# An antibody Fv against a Solirubrobacter KTSC domain-containing protein

The target is a KTSC domain-containing protein from Solirubrobacter, and the sequence used here may be just one domain of it. Its site includes strand residues R9, L11, W25, D30 and V32, a loop from A27 to T29, a second loop from V49 to R54, and helical A55 and L56.

Target sequence: MTTSTTSTRELAHRRNDGLDIRLLWDAETDRVRVALHDAKTGEGFEVEVGPGERALDVFHHPFAYAAFRDAARKRSREYAGAA

The binder is an antibody Fv, with each chain numbered sequentially.

Starting design: VH: QVQLVESGPGRVKPSQTLSLTCTVSGDSIEENIFQYNWIRQPAGKELEWIGRILPTGVTRYNPSLKSRVTISVDRSKNEFSLTLNSVTAADTAVYFCGRGEIRRSIAYWGQGTLVTVSS VL: AIQMTQSPSTLSASVGDRVTITCRASQDIDDRLAWYQQKPGKAPKLLIYDASFLQSGVPTRFSGSGSGTEFTLTISSLQPDDFASYYCQQNYRYRTFGRGTKVEIK

This is the structural model for those sequences.
């Protein structure tokens, strides 16, 4: 049997005001992420859907979830450095 | 608001094929974030997951049943179906259909239908 | 395949008791664990998903904890409506249910 080089499936896709936003699912690992690309700046990011989070909520609010991830990551680095 | 209802014959003879349909109402089988499941429970026994299908038709089956199971979806009828081949008395159970969201568990269940395998 | 070992199989308790049910996975499943309640003749009802997150509409006396291989469902103060069977379910790649815990009136 020939398999694809990727197990990632696109579950949803939307474009808005130059933003290209995709909801991606790896069916083998059951990991879900939102990939955002800003055509105006050429920049982008990915946010993984975490425990307790709904995939569609992250898909519709990627900036809010990305900001939450950044704030949580910053606090973890500060406390880990102090330990 | 989302409802799932199992339908099919209540009795199947040994060695024959069990066929069930789950009709979904209150939402359409379209969004790829939803998975459509079959689960069964023999009287007084544990729940057993049979498999699931995506709206795209992609399936995954319980390895212990995989050789006998087919799950299909008909988006135009808003239904998904179970076929279990070569049944025996051990396949007597209440059969449930259910819907789960990706990364979530099965939040919507049908009320179940008893299928008895007997001569 | 991932096996789920649930204990105890039967538990006798009184209204107001703190009830604890455990579930052990045969391999690390991270937080991919759900808890269901089932009453006789009824479909299971989802209580907890992702090990510790309460499903909408479920009373706050229910809570879940654990990760990896050891998981716990707790009912902080048992109510008459809570006499039922409880099942854990892993969904790491397939779905495997525990054998259930029947909570009976003492």
């Amino acid at each position: 049997m020939t398999t694809s080089t990727t197990s990632t499936r696109e579950l949803a896709h939307r474009r808005n005001d130059g933003l290209d936003i995709r909801l991606l699912w790896d069916a083998e690992t059951d990991r879900v992420r939102v990939a955002l690309h800003d055509a105006k700046t050429g920049e982008g990011f990915e946010v993984e859907v975490g425990p307790g989070e709904r995939a569609l909520d992250v898909f519709h609010h990627p900036f809010a979830y990305a900001a939450f991830r950044d704030a949580a990551r910053k606090r973890s680095r500060e406390y880990a450095g102090a330990a | 608001q989302v409802q799932l209802v199992e339908s099919g014959p209540g009795r199947v003879k040994p060695s024959q094929t069990l066929s069930l349909t789950c009709t979904v109402s209150g939402d359409s089988i379209e969004e790829n974030i939803f998975q459509y499941n079959w689960i069964r429970q023999p009287a007084g026994k544990e729940l057993e997951w049979i498999g699931r299908i995506l709206p795209t038709g992609v399936t995954r089956y319980n390895p212990s049943l995989k050789s006998r199971v087919t799950i299909s979806v008909d988006r135009s009828k808003n239904e998904f179906s179970l076929t279990l081949n070569s049944v025996t008395a051990a396949d007597t159970a209440v059969y449930f259909c259910g819907r789960g969201e990706i990364r979530r568990s099965i939040a919507y269940w049908g009320q179940g239908t008893l299928v008895t395998v007997s001569s | 395949a991932i096996q789920m070992t649930q204990s105890p199989s039967t538990l006798s308790a009184s209204v107001g008791d703190r009830v604890t049910i455990t579930c052990r996975a045969s391999q690390d499943i991270d937080d991919r664990l759900a808890w269901y309640q089932q009453k006789p003749g009824k479909a299971p009802k989802l209580l907890i998903y992702d090990a510790s997150f309460l499903q909408s509409g479920v009373p706050t006396r229910f809570s879940g904890s654990g990760s990896g291989t050891e998981f716990t469902l707790t009912i902080s103060s048992l109510q008459p409506d809570d006499f039922a069977s409880y099942y854990c379910q892993q969904n790491y790649r397939y779905r495997t249910f525990g054998r259930g815990t029947k909570v009976e009136i003492k």

Every structure and binding outcome here is computed, not measured. Each step mutates the template, meaning the best design so far, and is compared with it.

## The heavy chain around target L11 and W25

Step 1 is heavy-chain I102V in CDR-H3, where the isoleucine rests against target L11 and W25. The prediction for I102V is that binding goes up. Valine keeps both contacts and adds target V32, while neighbouring heavy-chain R103 gains a backbone hydrogen bond to target D30. Removing one carbon probably lets the loop settle closer without sacrificing its hydrophobic character. I102V enters the template.

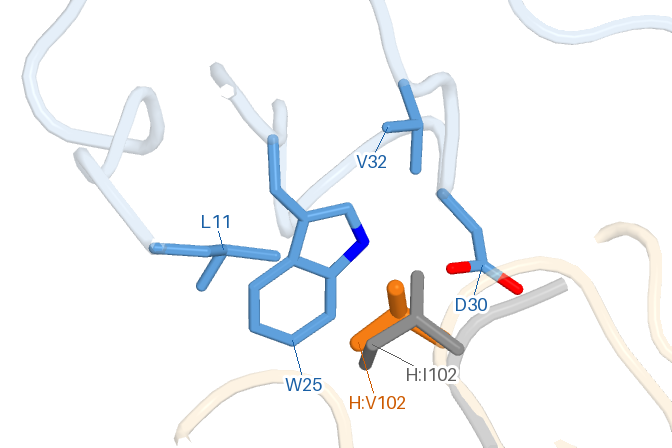
Heavy-chain I102V beside target L11, W25, D30 and V32, with the old side chain gray, the new one orange and target residues blue. Each close-up shows one of several predicted models, with close polar atoms joined by dashes; the text counts only contacts that most of the models share.

Step 2 is heavy-chain Q35L/V58D/R60K. In CDR-H1, Q35 grazes target W25 and D30. In CDR-H2, V58 lies against target R9, and R60 bonds to the backbone of target A27 and pairs with E28. With these mutations included, the binder is expected to outbind the template.

Heavy-chain L35 now packs against target W25, D58 forms a salt bridge with target R9, and K60 hydrogen-bonds to the target backbone at A27 and E28. A nonpolar side chain suits a tryptophan ring, and a carboxylate suits an arginine, but the individual contributions cannot be separated. All three are carried forward.

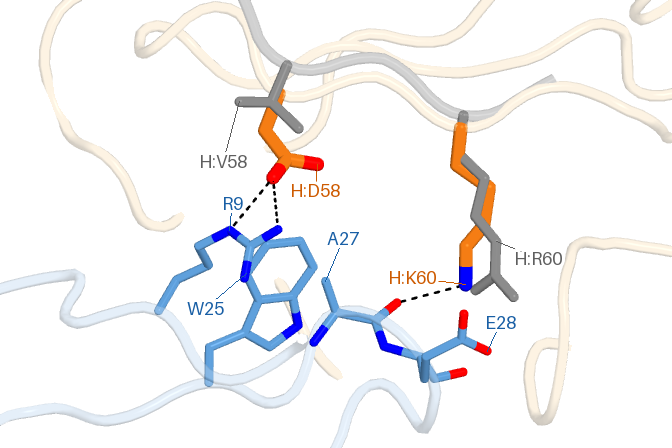
Heavy-chain R60K and V58D with target R9, W25, A27 and E28.

Step 3 is heavy-chain L54K/K60R. L54, in CDR-H2, leans on target W25, and K60 holds the backbone of target A27 and E28. According to the structural model, the pair sharply decreases binding. No reliable pose emerges, so there are no new contacts to interpret. Arginine was accommodated at position 60 earlier, which casts suspicion on the charged lysine beside a hydrophobic patch, though it is not tested alone. The template stands.

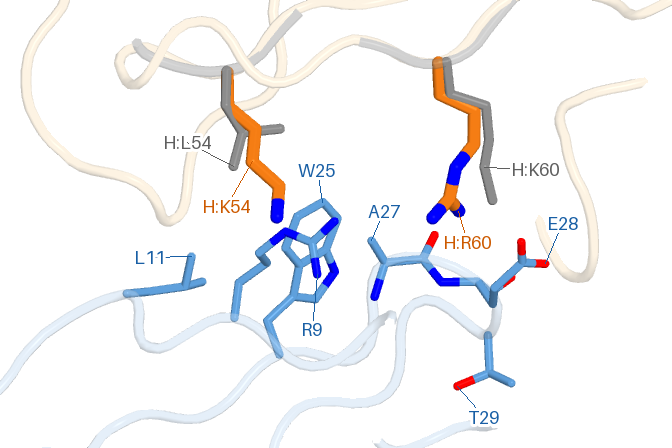
Heavy-chain K60R and L54K laid onto the template's pose, near target R9, L11, W25, A27 and E28.

Step 4 is heavy-chain L54G/G100N, changing that same leucine on target W25 and a CDR-H3 glycine with no lasting target contact. L54G/G100N is likely an improvement. G54 only brushes the tryptophan, and N100 makes no stable contact either.

The gains appear next door: heavy-chain P55 settles onto target L11 and W25, and T56 reaches target R9, although K60 loses its bond to target A27. Removing the leucine may let CDR-H2 move in, but N100 could also contribute by shaping CDR-H3. Both mutations join the template.

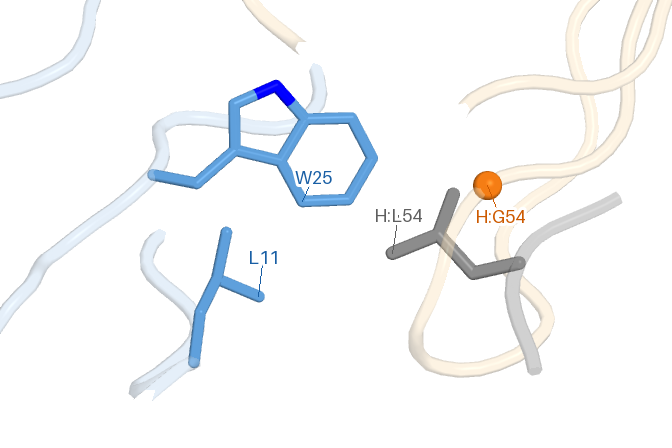
Heavy-chain L54G with target L11 and W25.

## Both chains at target D30 and the V49–R54 loop

Step 5 combines heavy-chain P55Y/R103K with light-chain R32Y. P55 covers target L11 and W25, and R103 makes hydrogen bonds involving its own backbone at target D30 and the target's backbone at V49. Light-chain R32, in CDR-L1, holds target D30 through a salt bridge and a hydrogen bond to its backbone.

In this model, the combination appears to leave the binder far worse at binding, with no dependable pose. Tyrosine may crowd the proline's space, lysine offers fewer hydrogen-bond donors than arginine, and R32Y removes a charge facing an acid. Any of these could matter, and none is kept.

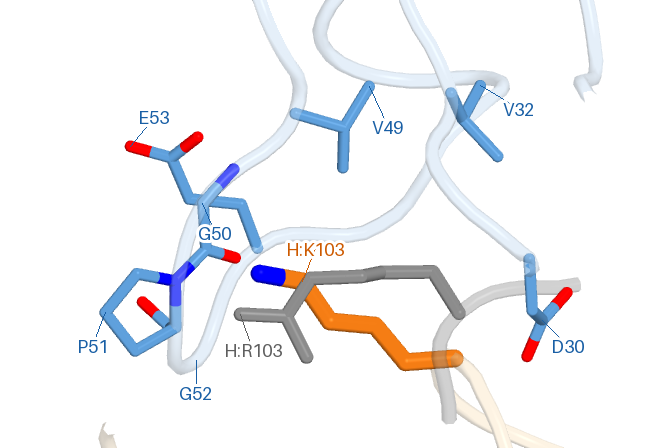
Heavy-chain R103K laid onto the template's pose, with target D30, V32 and the V49–E53 stretch.

Step 6 is light-chain D50I in CDR-L2. The aspartate touches target P51 and hydrogen-bonds to the backbone of G52. The model's output for D50I is impaired binding. Isoleucine still meets the proline but cannot make the hydrogen bond. Nearby, light-chain D31 leaves target P51, and light-chain R32 trades its backbone partner from target D30 to T29. The aspartate probably helps position this side of the interface, so it stays.

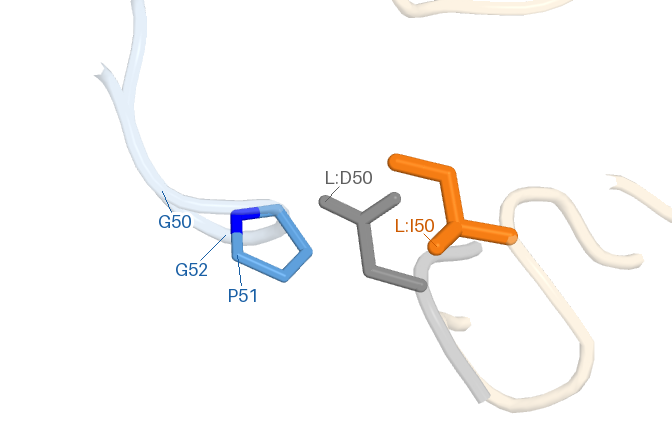
Light-chain D50I with target G50, P51 and G52.

## The rim near target L11, T29 and P51

Step 7 is heavy-chain N32P/P55A. N32, in CDR-H1, skims target L11, while P55 contacts both L11 and W25. The prediction for this pair is that binding stays put. P32 packs against target L11, but A55 has no consistent contact, and heavy-chain T56 slips off target R9. Gain and loss may cancel, or neither may matter much. The template is unchanged.

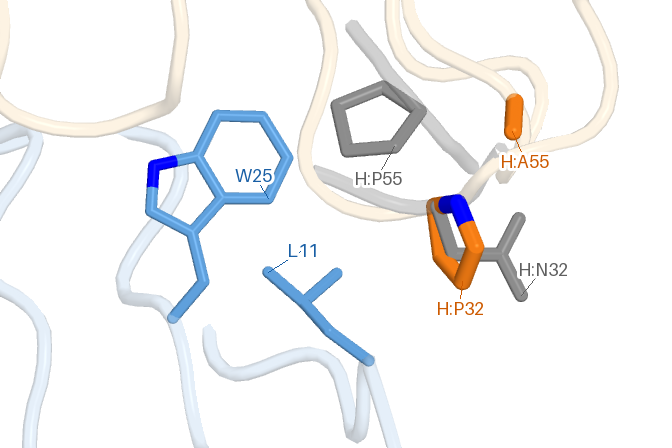
Heavy-chain P55A and N32P with target L11 and W25.

Step 8 is light-chain Y92H in CDR-L3, where the tyrosine hardly reaches target T29. With Y92H included, the binder is expected to track the template closely. Histidine makes no persistent contact, and heavy-chain K60 loses its packing against target E28. Position 92 seems too peripheral for this swap to matter, and it is not adopted.

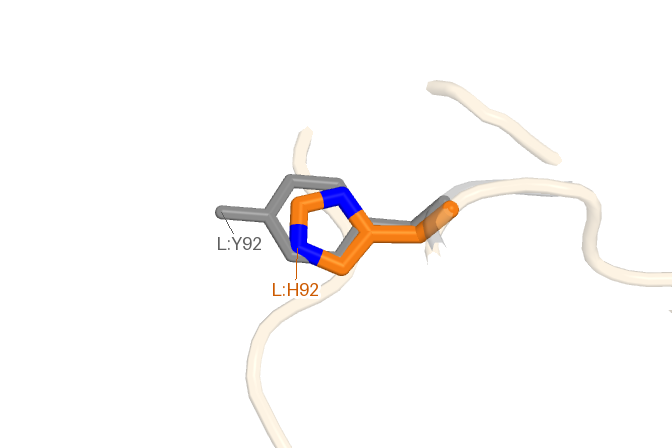
Light-chain Y92H, with no target residue close enough to be drawn.

Step 9 is light-chain F53P, replacing a CDR-L2 ring that lies over target P51 and G52. According to the structural model, F53P leaves binding essentially unaffected. Proline retains only a glancing contact with target G52, which suggests that the ring contributes little despite touching the target. The template keeps F53.

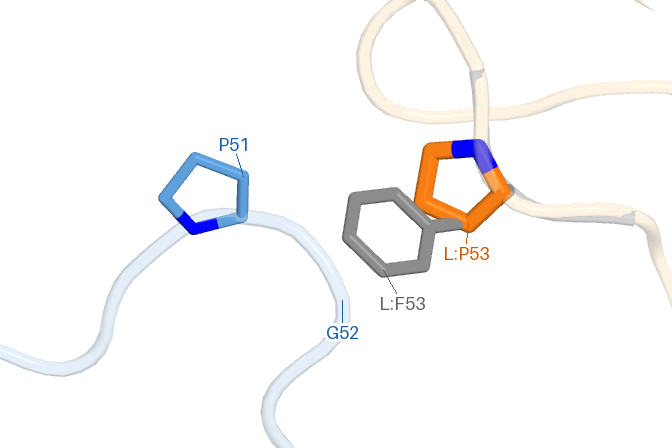
Light-chain F53P with target P51 and G52.

## Contacts around target W25, E28 and R54

Step 10 is heavy-chain L35V/P55A/R104M. L35 and P55 both contact target W25, and P55 also meets L11. R104, in CDR-H3, bonds to the backbone of target E53 but sits near the like-charged R54. The combination is likely a wash.

V35 still reaches the tryptophan, A55 again loses contact, and M104 only grazes target E53 and R54. Heavy-chain R103 gains packing on target V49 and G50. Methionine removes both a hydrogen bond and a repulsion, which may offset each other. Nothing is carried forward.

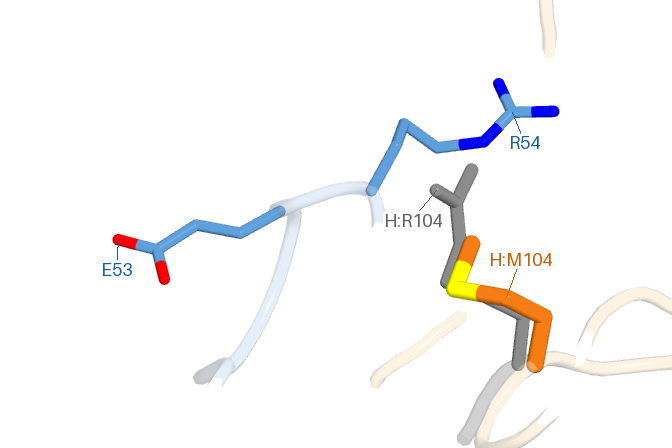
Heavy-chain R104M with target E53 and R54.

Step 11 pairs heavy-chain R52K with light-chain D31V. R52, in CDR-H2, lies against target W25 and bonds to the backbone of A27, while light-chain D31 touches target P51. In this model, the pair appears to leave the binder no better or worse at binding.

V31 keeps the proline contact, but K52 loses its hold on the target, and heavy-chain R103 loses its bond to target V49. Heavy-chain R104 gains packing on target R54. The contacts do not clearly explain why the losses cost so little. The template stays.

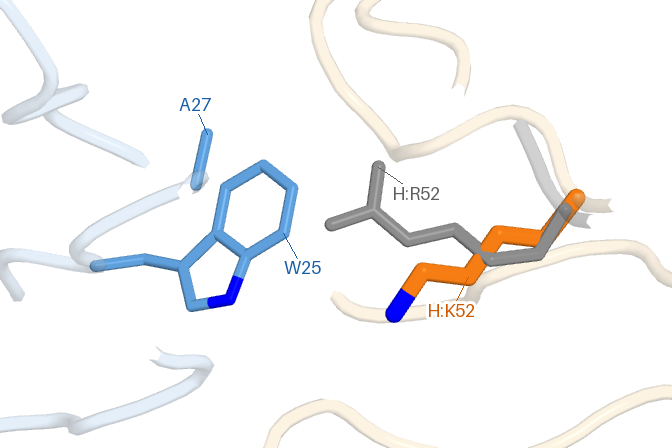
Heavy-chain R52K with target W25 and A27.

Step 12 is heavy-chain N32I/K60H. N32 lightly touches target L11, and K60 engages target E28 through packing, a salt bridge and a bond to its backbone. The model's output here is essentially unaltered binding. I32 brushes target L11, A12 and L56, while H60 retains only the packing. An exposed salt bridge competes with water, which may be why it appears dispensable. Neither mutation is kept.

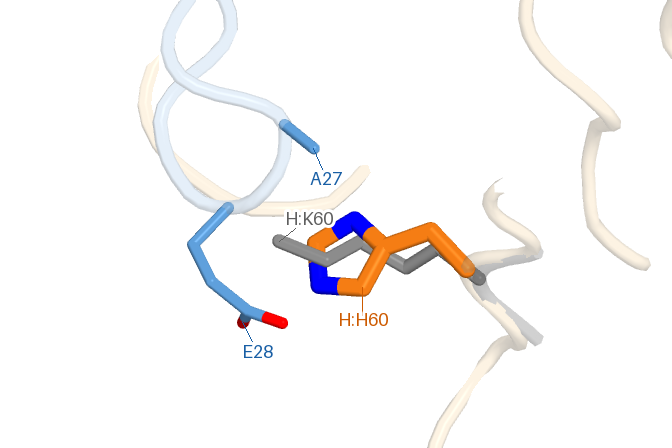
Heavy-chain K60H with target A27 and E28.

Step 13 combines heavy-chain D58S with light-chain Y49I. D58 pairs with target R9 and touches W25 and A27, while Y49, a framework residue, rests on target G52. The prediction is that binding holds about level.

S58 keeps the tryptophan contact, and I49 just skims target G52. The salt bridge to target R9 disappears, as does that between light-chain R32 and target D30. New hydrogen bonds may compensate, from heavy-chain T56 to target R9 and from heavy-chain R104 to the backbone of target G52. The template is retained.

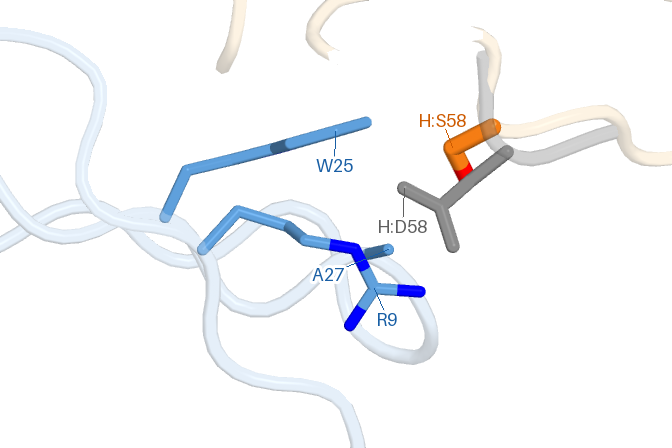
Heavy-chain D58S with target R9, W25 and A27.

## The interface around target P51 and L56

Step 14 is light-chain R32Q/D50L. R32 binds target D30, though it lies near the like-charged target R31, and D50 contacts target P51 and the G52 backbone. With both mutations included, the binder is expected to underperform the template.

Q32 makes no stable contact, and L50 keeps only the proline packing. Light-chain D31 again leaves target P51. The resemblance to D50I suggests that losing the aspartate could account for the decline, leaving the share of R32Q uncertain. Both are dropped.

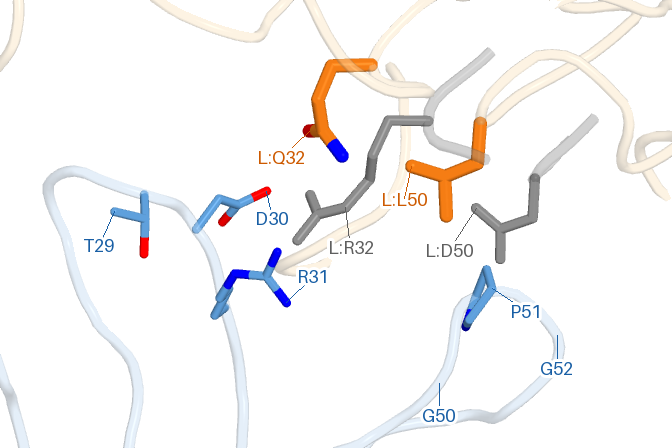
Light-chain D50L and R32Q with target T29, D30, R31, G50, P51 and G52.

Step 15 joins heavy-chain I33D/G54S with light-chain D50R. I33, in CDR-H1, packs against target L56, G54 grazes target W25, and light-chain D50 holds target P51 and G52. According to the structural model, this set greatly decreases binding.

D33 only brushes target L11, A55 and L56, S54 has no lasting contact, and R50 touches target P51 without the bond to G52. Heavy-chain R52 leaves target W25 and A27, and P55 leaves target L11, although R103 picks up contacts. An acid facing nonpolar residues, a displaced CDR-H2 and the charge reversal at light-chain 50 are all plausible causes. The template stands.

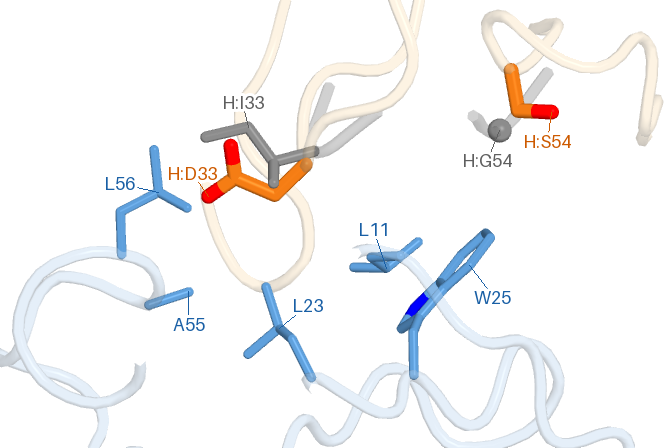
Heavy-chain I33D and G54S with target L11, L23, W25, A55 and L56.

Step 16 combines heavy-chain R104I with light-chain R32A/D50V. The three original residues hydrogen-bond to the target backbone at E53, D30 and G52, respectively, and R32 also forms a salt bridge with target D30. This combination is likely a major setback.

I104 scarcely reaches target E53 and R54, A32 loses contact, and V50 merely packs on target P51. Heavy-chain V102 also leaves target L11, and R103 loses its bond to target D30, although heavy-chain R52 now pairs with that acid. Removing several polar anchors together probably unseats CDR-H3. None of these mutations is kept.

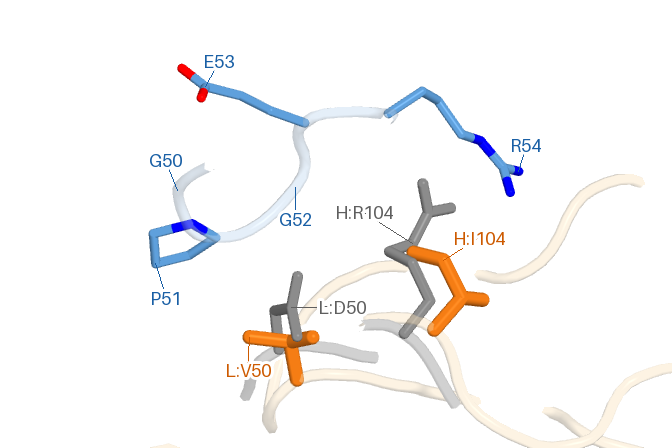
Heavy-chain R104I and light-chain D50V with the target's G50–R54 stretch.

Step 17 is light-chain F53N, again replacing the ring over target P51 and G52. In this model, F53N appears to leave binding about the same. Asparagine touches both residues only faintly. Together with F53P, this suggests a permissive position, and the template is unchanged.

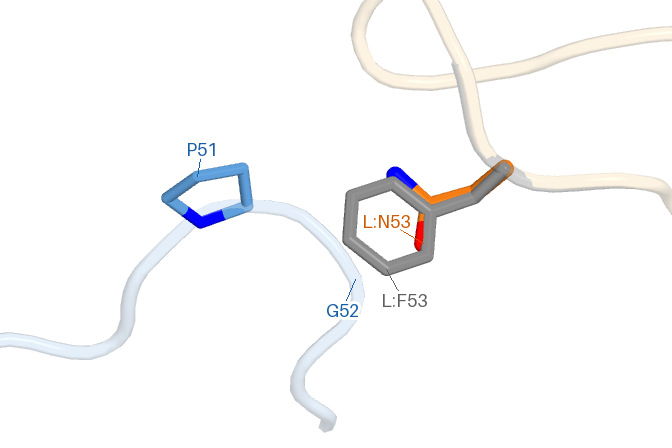
Light-chain F53N with target P51 and G52.

## What this target wants from a binder

The best design is the template from step 4, carrying heavy-chain Q35L/L54G/V58D/R60K/G100N/I102V and the original light chain. It is predicted to bind far better than the starting design, with a confidently modelled interface.

Final design: VH: QVQLVESGPGRVKPSQTLSLTCTVSGDSIEENIFLYNWIRQPAGKELEWIGRIGPTGDTKYNPSLKSRVTISVDRSKNEFSLTLNSVTAADTAVYFCGRNEVRRSIAYWGQGTLVTVSS VL: AIQMTQSPSTLSASVGDRVTITCRASQDIDDRLAWYQQKPGKAPKLLIYDASFLQSGVPTRFSGSGSGTEFTLTISSLQPDDFASYYCQQNYRYRTFGRGTKVEIK

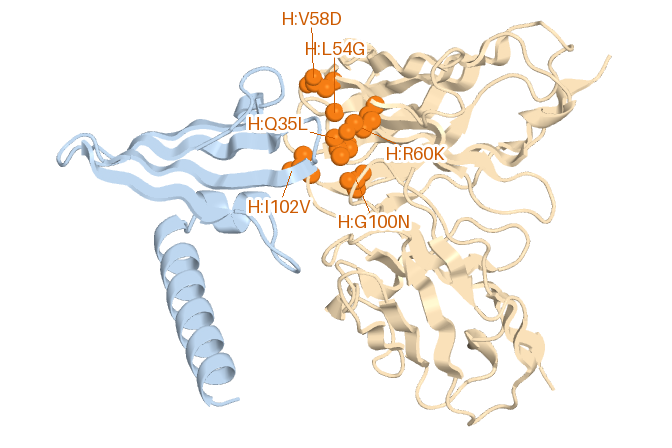
The whole final complex, with the target pale blue, the binder pale orange and side chains that differ from the start shown as orange spheres.

The predictions favor compact nonpolar side chains against target L11, W25 and V32. Heavy-chain V102 has the clearest support, since its gain is isolated. Heavy-chain L35 and P55 add to this packing, with glycine at 54 apparently leaving room, and heavy-chain I33 covers target L56.

Around that patch, the predictions favor polar anchors, most clearly light-chain D50 at the backbone of target G52. Light-chain R32 and heavy-chain R103 hold target D30, though neither is tested alone, and heavy-chain E101 pairs with target R54 but is never varied. Heavy-chain D58 and K60 complement target R9 and E28, yet seem replaceable. Light-chain 53 and 92 also tolerate the changes tried.

The predictions argue against replacing light-chain D50 with a hydrophobic or positive residue, and against stripping several polar anchors at once. More tentatively, they disfavor charge at heavy-chain 33 or 54 and a bulky ring at heavy-chain 55.